Design review of an antibody Fv against an Acinetobacter gp18 domain protein

This site posed a problem of mixed chemistry. Its strands and loops set aliphatic and aromatic side chains among acids, histidines and an arginine, so a binder had to cover greasy surface without stranding polar groups away from water. The target was the cyanophage baseplate Pam3 plug gp18 domain-containing protein from Acinetobacter, possibly just one domain of it.

Target sequence: MAIFKIPLISTNHRVNVALGKTTYTLQFIYRVNKWFVDILDLTGEYLIAAIPMVIGDNLLGQHQHIIQGGLYVSNTNEDEAHRFSDLGQTIQLYWSE

Starting Fv: VH: QVQLQQSDAELVKPGASVKISCKASGYTFTDSLMHWAKQKPEQGLEWIGYIFPKNGYTKYNEKFKGKATLTADKSSSTAYMQLNSLTSEDSAVYFCKRGLFGHWGQGTTLTVSS VL: DIQMTQSPASLSVSVGETVTITCRASENIDYALAWYQQKQGKSPQLLVYAYGYLADGVPSRFSGSGSGTQYSLKINSLQSEDFGSYYCQHSEGNILTFGGGTRLEIK

Backbone model:
């Protein structure tokens, strides 16, 4: 089982990432008190929108028929808090094939 | 420029079947879900279901299971919806729609009349 | 399943007024939400989506806001071309749910 860390920065941003054999645009948005990830195709159309970046289950659990694999969050903050500055710091994202 | 071109209006008798097409251009057909929706005159929109053209996976609103069948032809970039056992309740405008926030087709009016 | 209740069902207003249309969800939902305008005989046109983004070509008098169970479309200083029907749309697991619609008419 191969696990890959997705490089993140502490700002609202997009990154092009290969998830398996397909490249997607991941978009990270902080809203109210939580980080969200959107998954877009390379033309910018939304495939999956507004997934809360919480620890636990695979973020793609309901979406395996679109993207087969796992996206998992780690969060080392007390009470799993989300601050804008935490993305790529105490909040990390991993891809598992 | 994304375009979803739907087939022409249909006038059919009760009990018949109809197959509505939605031809996609301006994007990679296999990369997006294709949704279908129903709108009766002066009523709201109802979600029918989607197909993922890449692998043929379908998901249906329970209200339309057995009524609608969604298929896709990757070689022609065309999605299809077949409606069976038509009644007057099926008279509506039917739309195809790319993805979550994407383009809508122009709509196909279906009239079921005895 | 998530229910979307859109209000008001219809509204009669004058050009230049400000209008707010609301969709309420039966439980907390995330920002996988859109607003559409539909003119009679036409397909829906995207106005506002996701975190409050305006679709290309949509005037800035349109704005979206909300979180949790309540999301709103605001139209400042209505123009004559703004009359028609409005719908919200939410997605959960790629299942779409539409609000019941709001018909916006000239007073």
């Amino acid at each position: 089982m191969a696990i890959f860390k997705i490089p993140l920065i502490s700002t609202n941003h997009r990154v092009n990432v290969a998830l398996g054999k397909t490249t997607y645009t991941l978009q990270f948005i902080y809203r109210v008190n939580k980080w969200f990830v959107d998954i877009l195709d390379l033309t910018g159309e939304y495939l999956i929108a507004a997934i809360p970046m919480v620890i636990g289950d695979n973020l793609l659990g309901q979406h395996q028929h679109i993207i087969q694999g796992g996206l998992y969050v780690s969060n080392t903050n007390e009470d799993e808090a989300h601050r804008f500055s935490d993305l790529g710091q105490t909040i990390q994202l991993y891809w598992s094939e | 420029q994304v375009q979803l071109q739907q087939s022409d209006a249909e006038l059919v008798k009760p009990g018949a079947s109809v197959k509505i097409s939605c031809k996609a251009s301006g994007y990679t057909f296999t990369d997006s879900l294709m949704h279908w929706a129903k709108q009766k005159p002066e009523q709201g929109l109802e979600w029918i279901g989607y197909i993922f053209p890449k692998n043929g996976y379908t998901k249906y609103n329970e209200k339309f299971k057995g009524k609608a069948t969604l298929t896709a032809d990757k070689s022609s970039s065309t999605a299809y919806m077949q409606l069976n056992s038509l009644t007057s309740e099926d008279s509506a405008v039917y739309f195809c729609k790319r993805g979550l926030f994407g383009h809508w087709g122009q709509g196909t009016t279906l009239t079921v009349s005895s | 399943d998530i229910q979307m209740t859109q209000s008001p069902a219809s509204l009669s207003v004058s050009v230049g007024e400000t209008v707010t249309i609301t969709c309420r969800a039966s439980e907390n939902i995330d920002y996988a939400l859109a607003w559409y305008q539909q003119k009679q005989g036409k397909s829906p046109q995207l106005l506002v989506y996701a975190y409050g983004y305006l679709a290309d070509g949509v005037p800035s008098r349109f704005s979206g806001s909300g979180s949790g169970t309540q999301y709103s479309l605001k139209i400042n200083s209505l123009q004559s071309e703004d009359f028609g029907s409005y719908y919200c749309q939410h997605s959960e697991g790629n299942i779409l749910t539409f609000g019941g619609g709001t018909r916006l008419e000239i007073k």

All structures and binding outcomes here were computed, and none was measured. Binder residues carry H: or L: for the heavy or light chain, while target residues have no prefix. Numbering is sequential along each chain. Each variant was made from the baseline, the best design up to that point.

The first variant changed D to Y at position L:30 in CDR-L1, where the aspartate rested against A50. In the model, this appeared to leave the Fv worse at binding, and the starting design remained the baseline. The tyrosine met F36 instead, while L:Y51 lost its packing against D38 and H:Y50 its packing against H65. The larger side chain may have shifted the fit across the interface.

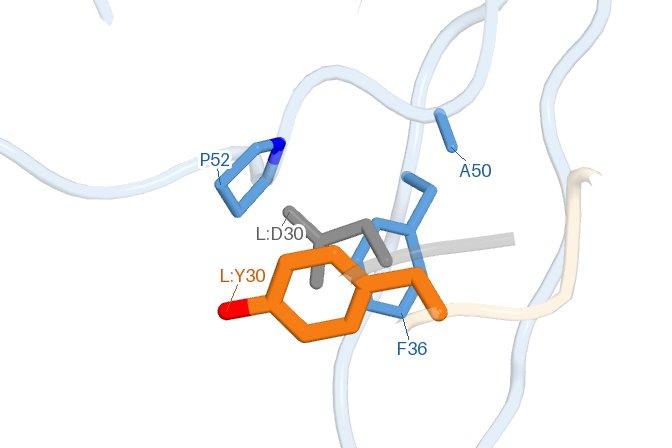
D to Y at position L:30, with the old side chain in gray, the new one in orange and target residues F36, A50 and P52 in blue. Here and below, any dashes link polar atoms that lie close in one sampled model; the description keeps to bonds found in a majority of the models.

In CDR-L3, N to Y at position L:94 replaced a hydrogen-bond partner of H63. Predicted affinity worsened, and the change was dropped. The tyrosine lay against H63, H65 and I66 and hydrogen-bonded to H65 and the Q62 backbone, while H:L100 reached L47. These richer contacts did not explain the loss.

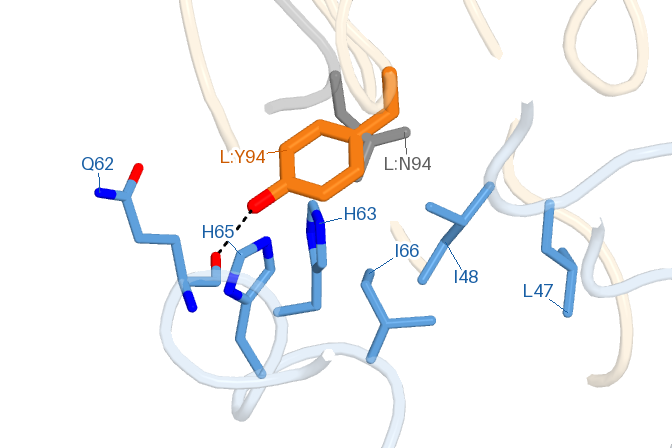
N to Y at position L:94, shown with target residues including Q62, H63, H65 and I66.

F to Y at position H:52 added a hydroxyl to a CDR-H2 ring that leaned on I66. The modelled complex stayed about as strong as before, and the baseline kept its phenylalanine. The new ring still met I66, and H:D31 gained contact with D41. The hydroxyl was probably tolerated because it left the ring's packing intact.

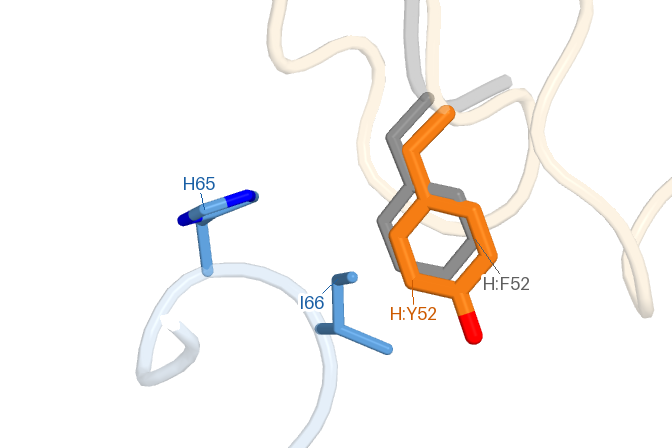
F to Y at position H:52, with target residues H65 and I66.

Next came A to W at position L:32, where a CDR-L1 methyl group touched A49. For predicted binding, this was a large step backward, and it was discarded. The Fv could not be placed reliably on the target, leaving no new contacts to read. An indole plausibly needed far more room than two facing alanines provided.

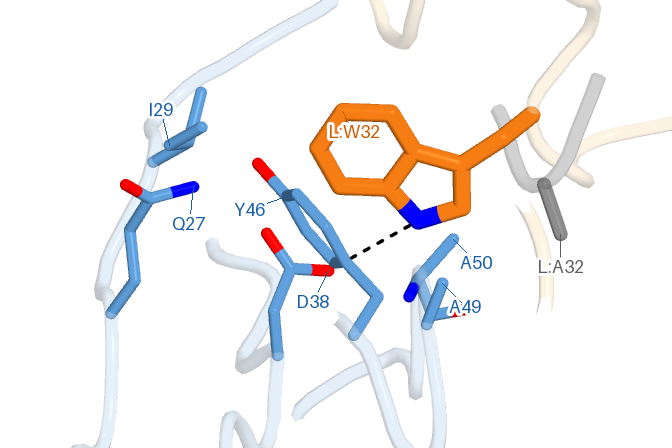
A to W at position L:32, with target residues including Y46, A49 and A50.

Y to F at position L:53 removed the hydroxyl from a CDR-L2 ring that only grazed Q27, I29 and Y46. In the model, the Fv appeared to bind better, and this variant became the baseline. The phenylalanine settled against I29. A ring with no polar tip to keep solvated likely suited that aliphatic side chain better.

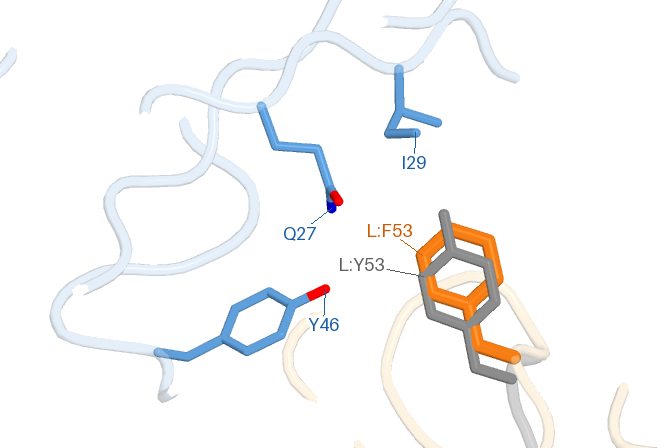
Y to F at position L:53, with target residues Q27, I29 and Y46.

With L:F53 in place, D to Y at position L:30 was tried again, replacing the aspartate beside A50. Computed affinity fell sharply, so the baseline stood. The tyrosine again found F36, and L:Y31 gained contact with A50, but L:Y51 no longer lay against F36 or D38. In both backgrounds, a bulky ring here seemed to disturb the seating of L:Y51.

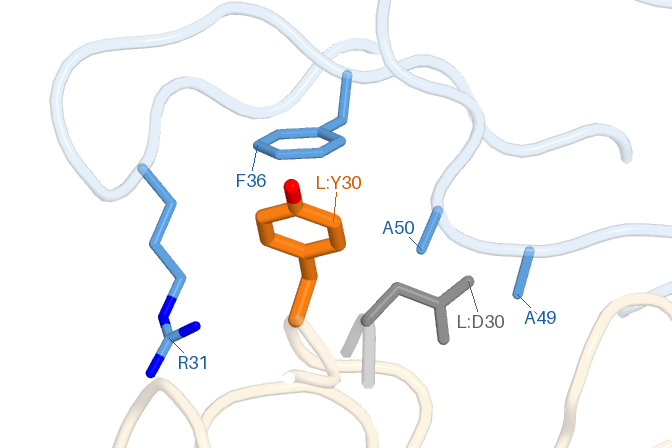
D to Y at position L:30, with target residues R31, F36, A49 and A50.

In CDR-H3, F to L at position H:101 altered a residue that pressed against Y46 and hydrogen-bonded to E45 through its backbone. The change greatly weakened the predicted complex and was not kept. No dependable binding arrangement emerged. Since leucine offers the same backbone groups and is also hydrophobic, the ring's size or flat face was probably what mattered.

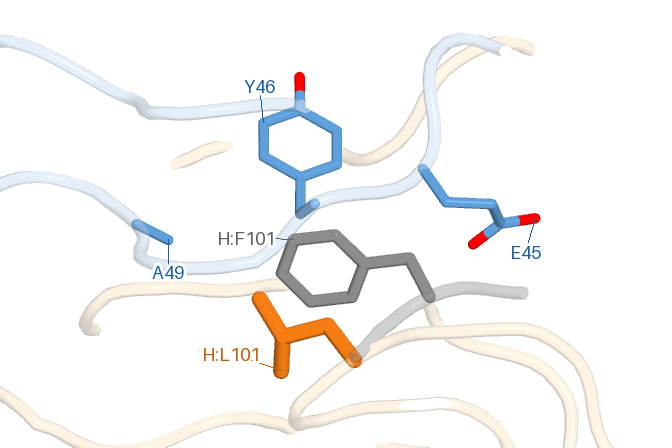
F to L at position H:101, with target residues E45, Y46 and A49.

L to Q at position H:33 put an amide in CDR-H1, where the baseline leucine made only glancing contact with I66. In terms of expected binding, it was neither a clear gain nor a clear loss, and leucine stayed. The glutamine hydrogen-bonded to the L47 backbone. H:L100 gained a backbone-to-backbone bond with Y46 and contact with L47, and H:F101 reached A49, but H:S32 lost a hydrogen bond to D41. These gains and losses may have roughly cancelled.

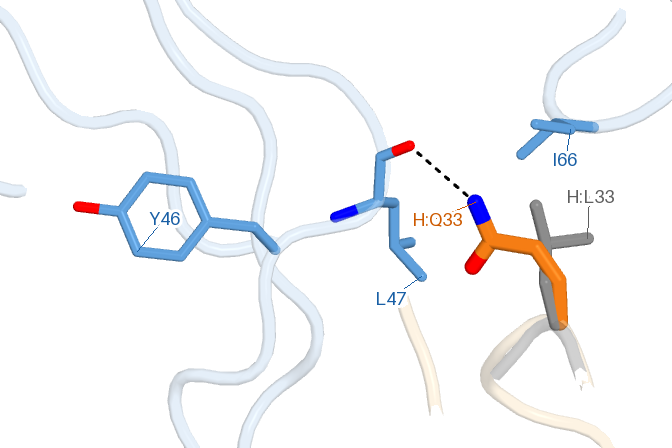
L to Q at position H:33, with target residues Y46, L47 and I66.

G to R at position H:99 introduced a long, positive side chain where a CDR-H3 glycine brushed E45 and Y46. In the model, this left the Fv far worse at binding, and it was set aside. The variant's placement was too uncertain to interpret. Despite the nearby acid, arginine may have lacked room, or the loop may have needed a backbone shape that favors glycine.

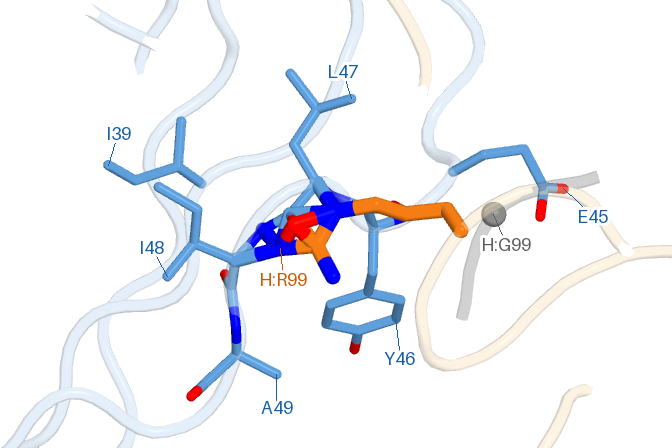
G to R at position H:99, with target residues including E45, Y46 and L47.

Y to R at position L:51 replaced a CDR-L2 tyrosine that contacted I29, R31, F36, D38 and A50. It also hydrogen-bonded to D38 and, through its backbone, to R31. Predicted affinity dropped steeply, and the baseline was unchanged. The model gave no trustworthy complex. Arginine could in principle pair with D38, but losing the ring and bringing positive charge near R31 may have cost more.

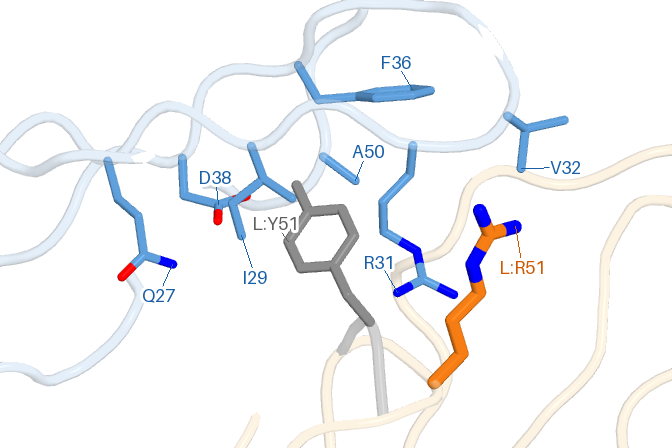
Y to R at position L:51, with target residues including I29, R31, F36 and D38.

Y to Q at position L:51 exchanged the same ring, with its broad packing and its bonds to D38 and R31, for a neutral amide. The modelled complex became much weaker, and the tyrosine was retained. Glutamine kept only a contact with R31. L:Y31 picked up a hydrogen bond to D38 and contact with A50, and H:F52 met H65, without making up the loss. The smaller, flexible side chain apparently could not fill the tyrosine's place.

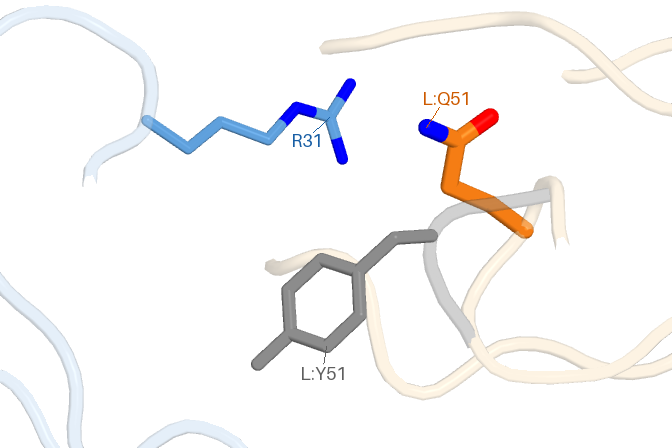
Y to Q at position L:51 beside target residue R31, with the old binder laid onto the new pose.

Y to F at position L:51 kept the ring that lay across the target's strands and removed the hydroxyl available to D38. For computed binding, this was a major step back from the baseline, and it was rejected. Phenylalanine still touched I29 and R31, but lost F36, D38, A50 and the hydrogen bonds, while L:Y31 gained A50. The hydroxyl therefore seemed important in this baseline, perhaps because bonding to D38 held the ring in position.

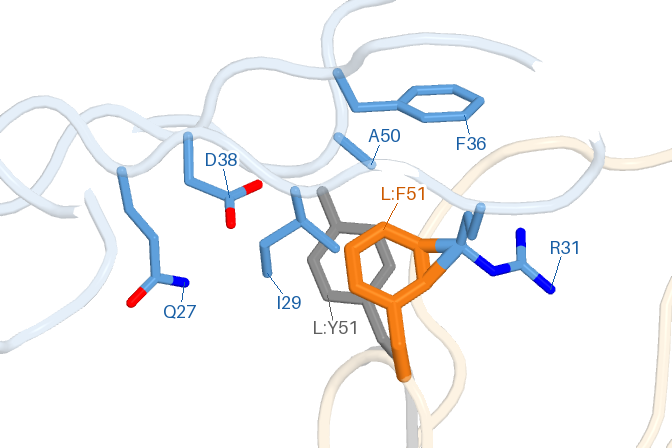
Y to F at position L:51, with target residues including I29, R31, F36 and D38.

In CDR-H2, Y to L at position H:57 replaced a ring lying against H65. The Fv appeared to bind far less well in the model, and the change was not carried forward. Its position on the target could not be established. A branched aliphatic group may have been a poor substitute for a flat aromatic face against histidine.

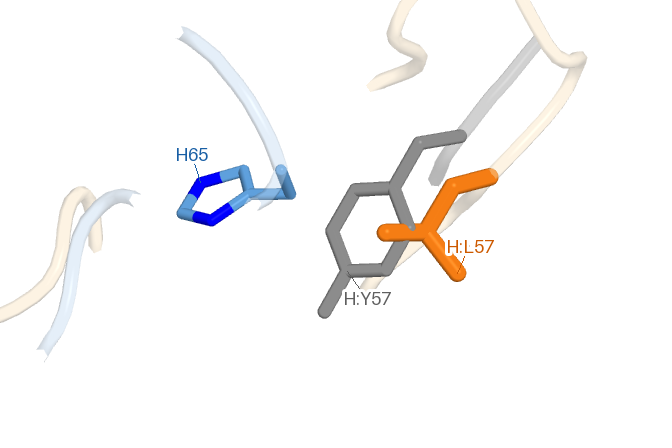
Y to L at position H:57, with target residue H65.

R to N at position H:98 removed a CDR-H3 arginine that formed a salt bridge with D41, hydrogen-bonded to T43 and lay along E45. Expected affinity declined, so arginine stayed. Asparagine only skimmed E45. The backbone bonds from H:L100 and H:F101 to E45 disappeared, as did the bond from H:S32 to D41, although H:F101 gained A49. The arginine's reach and charge probably helped hold this acidic loop against its other partners.

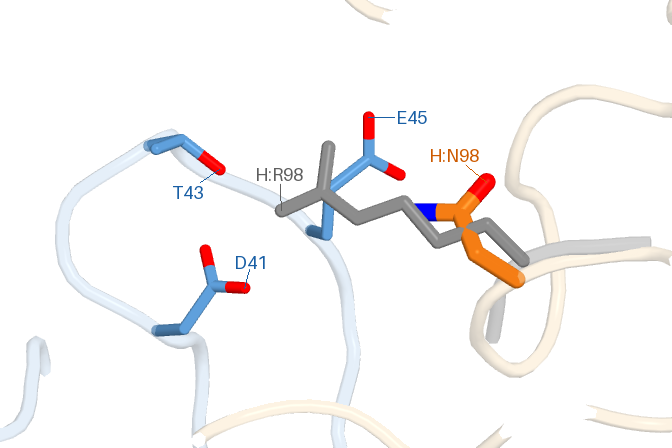
R to N at position H:98, with target residues D41, T43 and E45.

D to T at position L:30 substituted a small, neutral residue for the aspartate touching A50. With this change the predicted complex strengthened, and the variant became the baseline. Threonine kept the A50 contact while nearby tyrosines traded roles. L:Y31 gained packing against I29 and D38 and a hydrogen bond to D38, whereas L:Y51 lost F36 and its bonds to D38 and R31. Removing a negative charge without adding much bulk may have let CDR-L1 settle closer to the acidic D38.

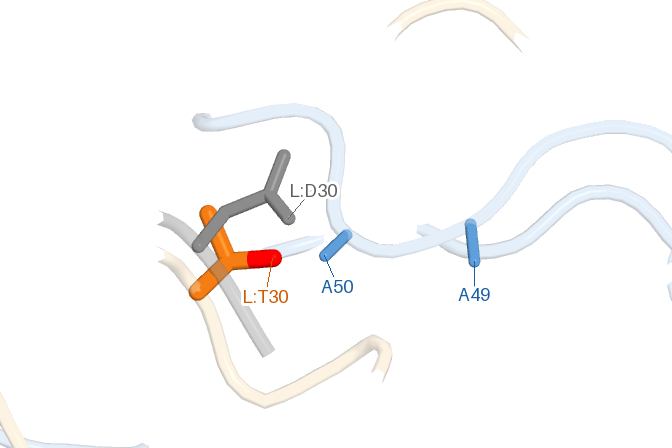
D to T at position L:30, with target residues A49 and A50.

The best design overall combined Y to F at position L:53 with D to T at position L:30. It was predicted to bind far better than the start, and its interface was modelled with confidence.

Final Fv: VH: QVQLQQSDAELVKPGASVKISCKASGYTFTDSLMHWAKQKPEQGLEWIGYIFPKNGYTKYNEKFKGKATLTADKSSSTAYMQLNSLTSEDSAVYFCKRGLFGHWGQGTTLTVSS VL: DIQMTQSPASLSVSVGETVTITCRASENITYALAWYQQKQGKSPQLLVYAYGFLADGVPSRFSGSGSGTQYSLKINSLQSEDFGSYYCQHSEGNILTFGGGTRLEIK

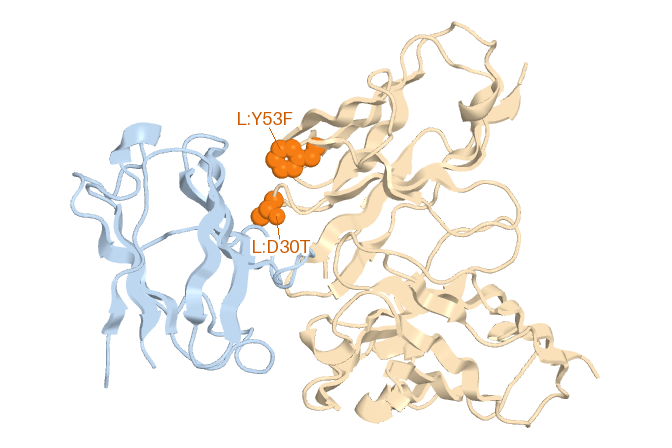
The whole final complex, with the target in pale blue, the binder in pale orange and the side chains that differ from the start as orange spheres.

For this target, the predictions favored a heavy chain with a long, positive side chain at H:98 facing D41, T43 and E45, and with the backbone of H:100 to H:102 bonding to E45. They preferred glycine to arginine at H:99, and aromatic rings to leucine at H:101 against Y46 and at H:57 against H65. The positions near I66 were more forgiving, accepting tyrosine at H:52 or glutamine at H:33 without clear benefit.

On the light chain, the predictions favored small, neutral threonine at L:30, phenylalanine at L:53 and tyrosine at L:51. A tyrosine hydrogen bond to D38 persisted through the baselines, first from L:Y51 and finally from L:Y31, though that bond alone did not rescue glutamine at L:51. The roles of these residues depended on the background: L:51 was varied only before the tyrosines traded roles, and L:F53 was not among the final design's main contacts. The changes to avoid, by these predictions, were large rings at L:30, L:32 or L:94, even where they added contacts, and loss of the tyrosine ring or hydroxyl at L:51.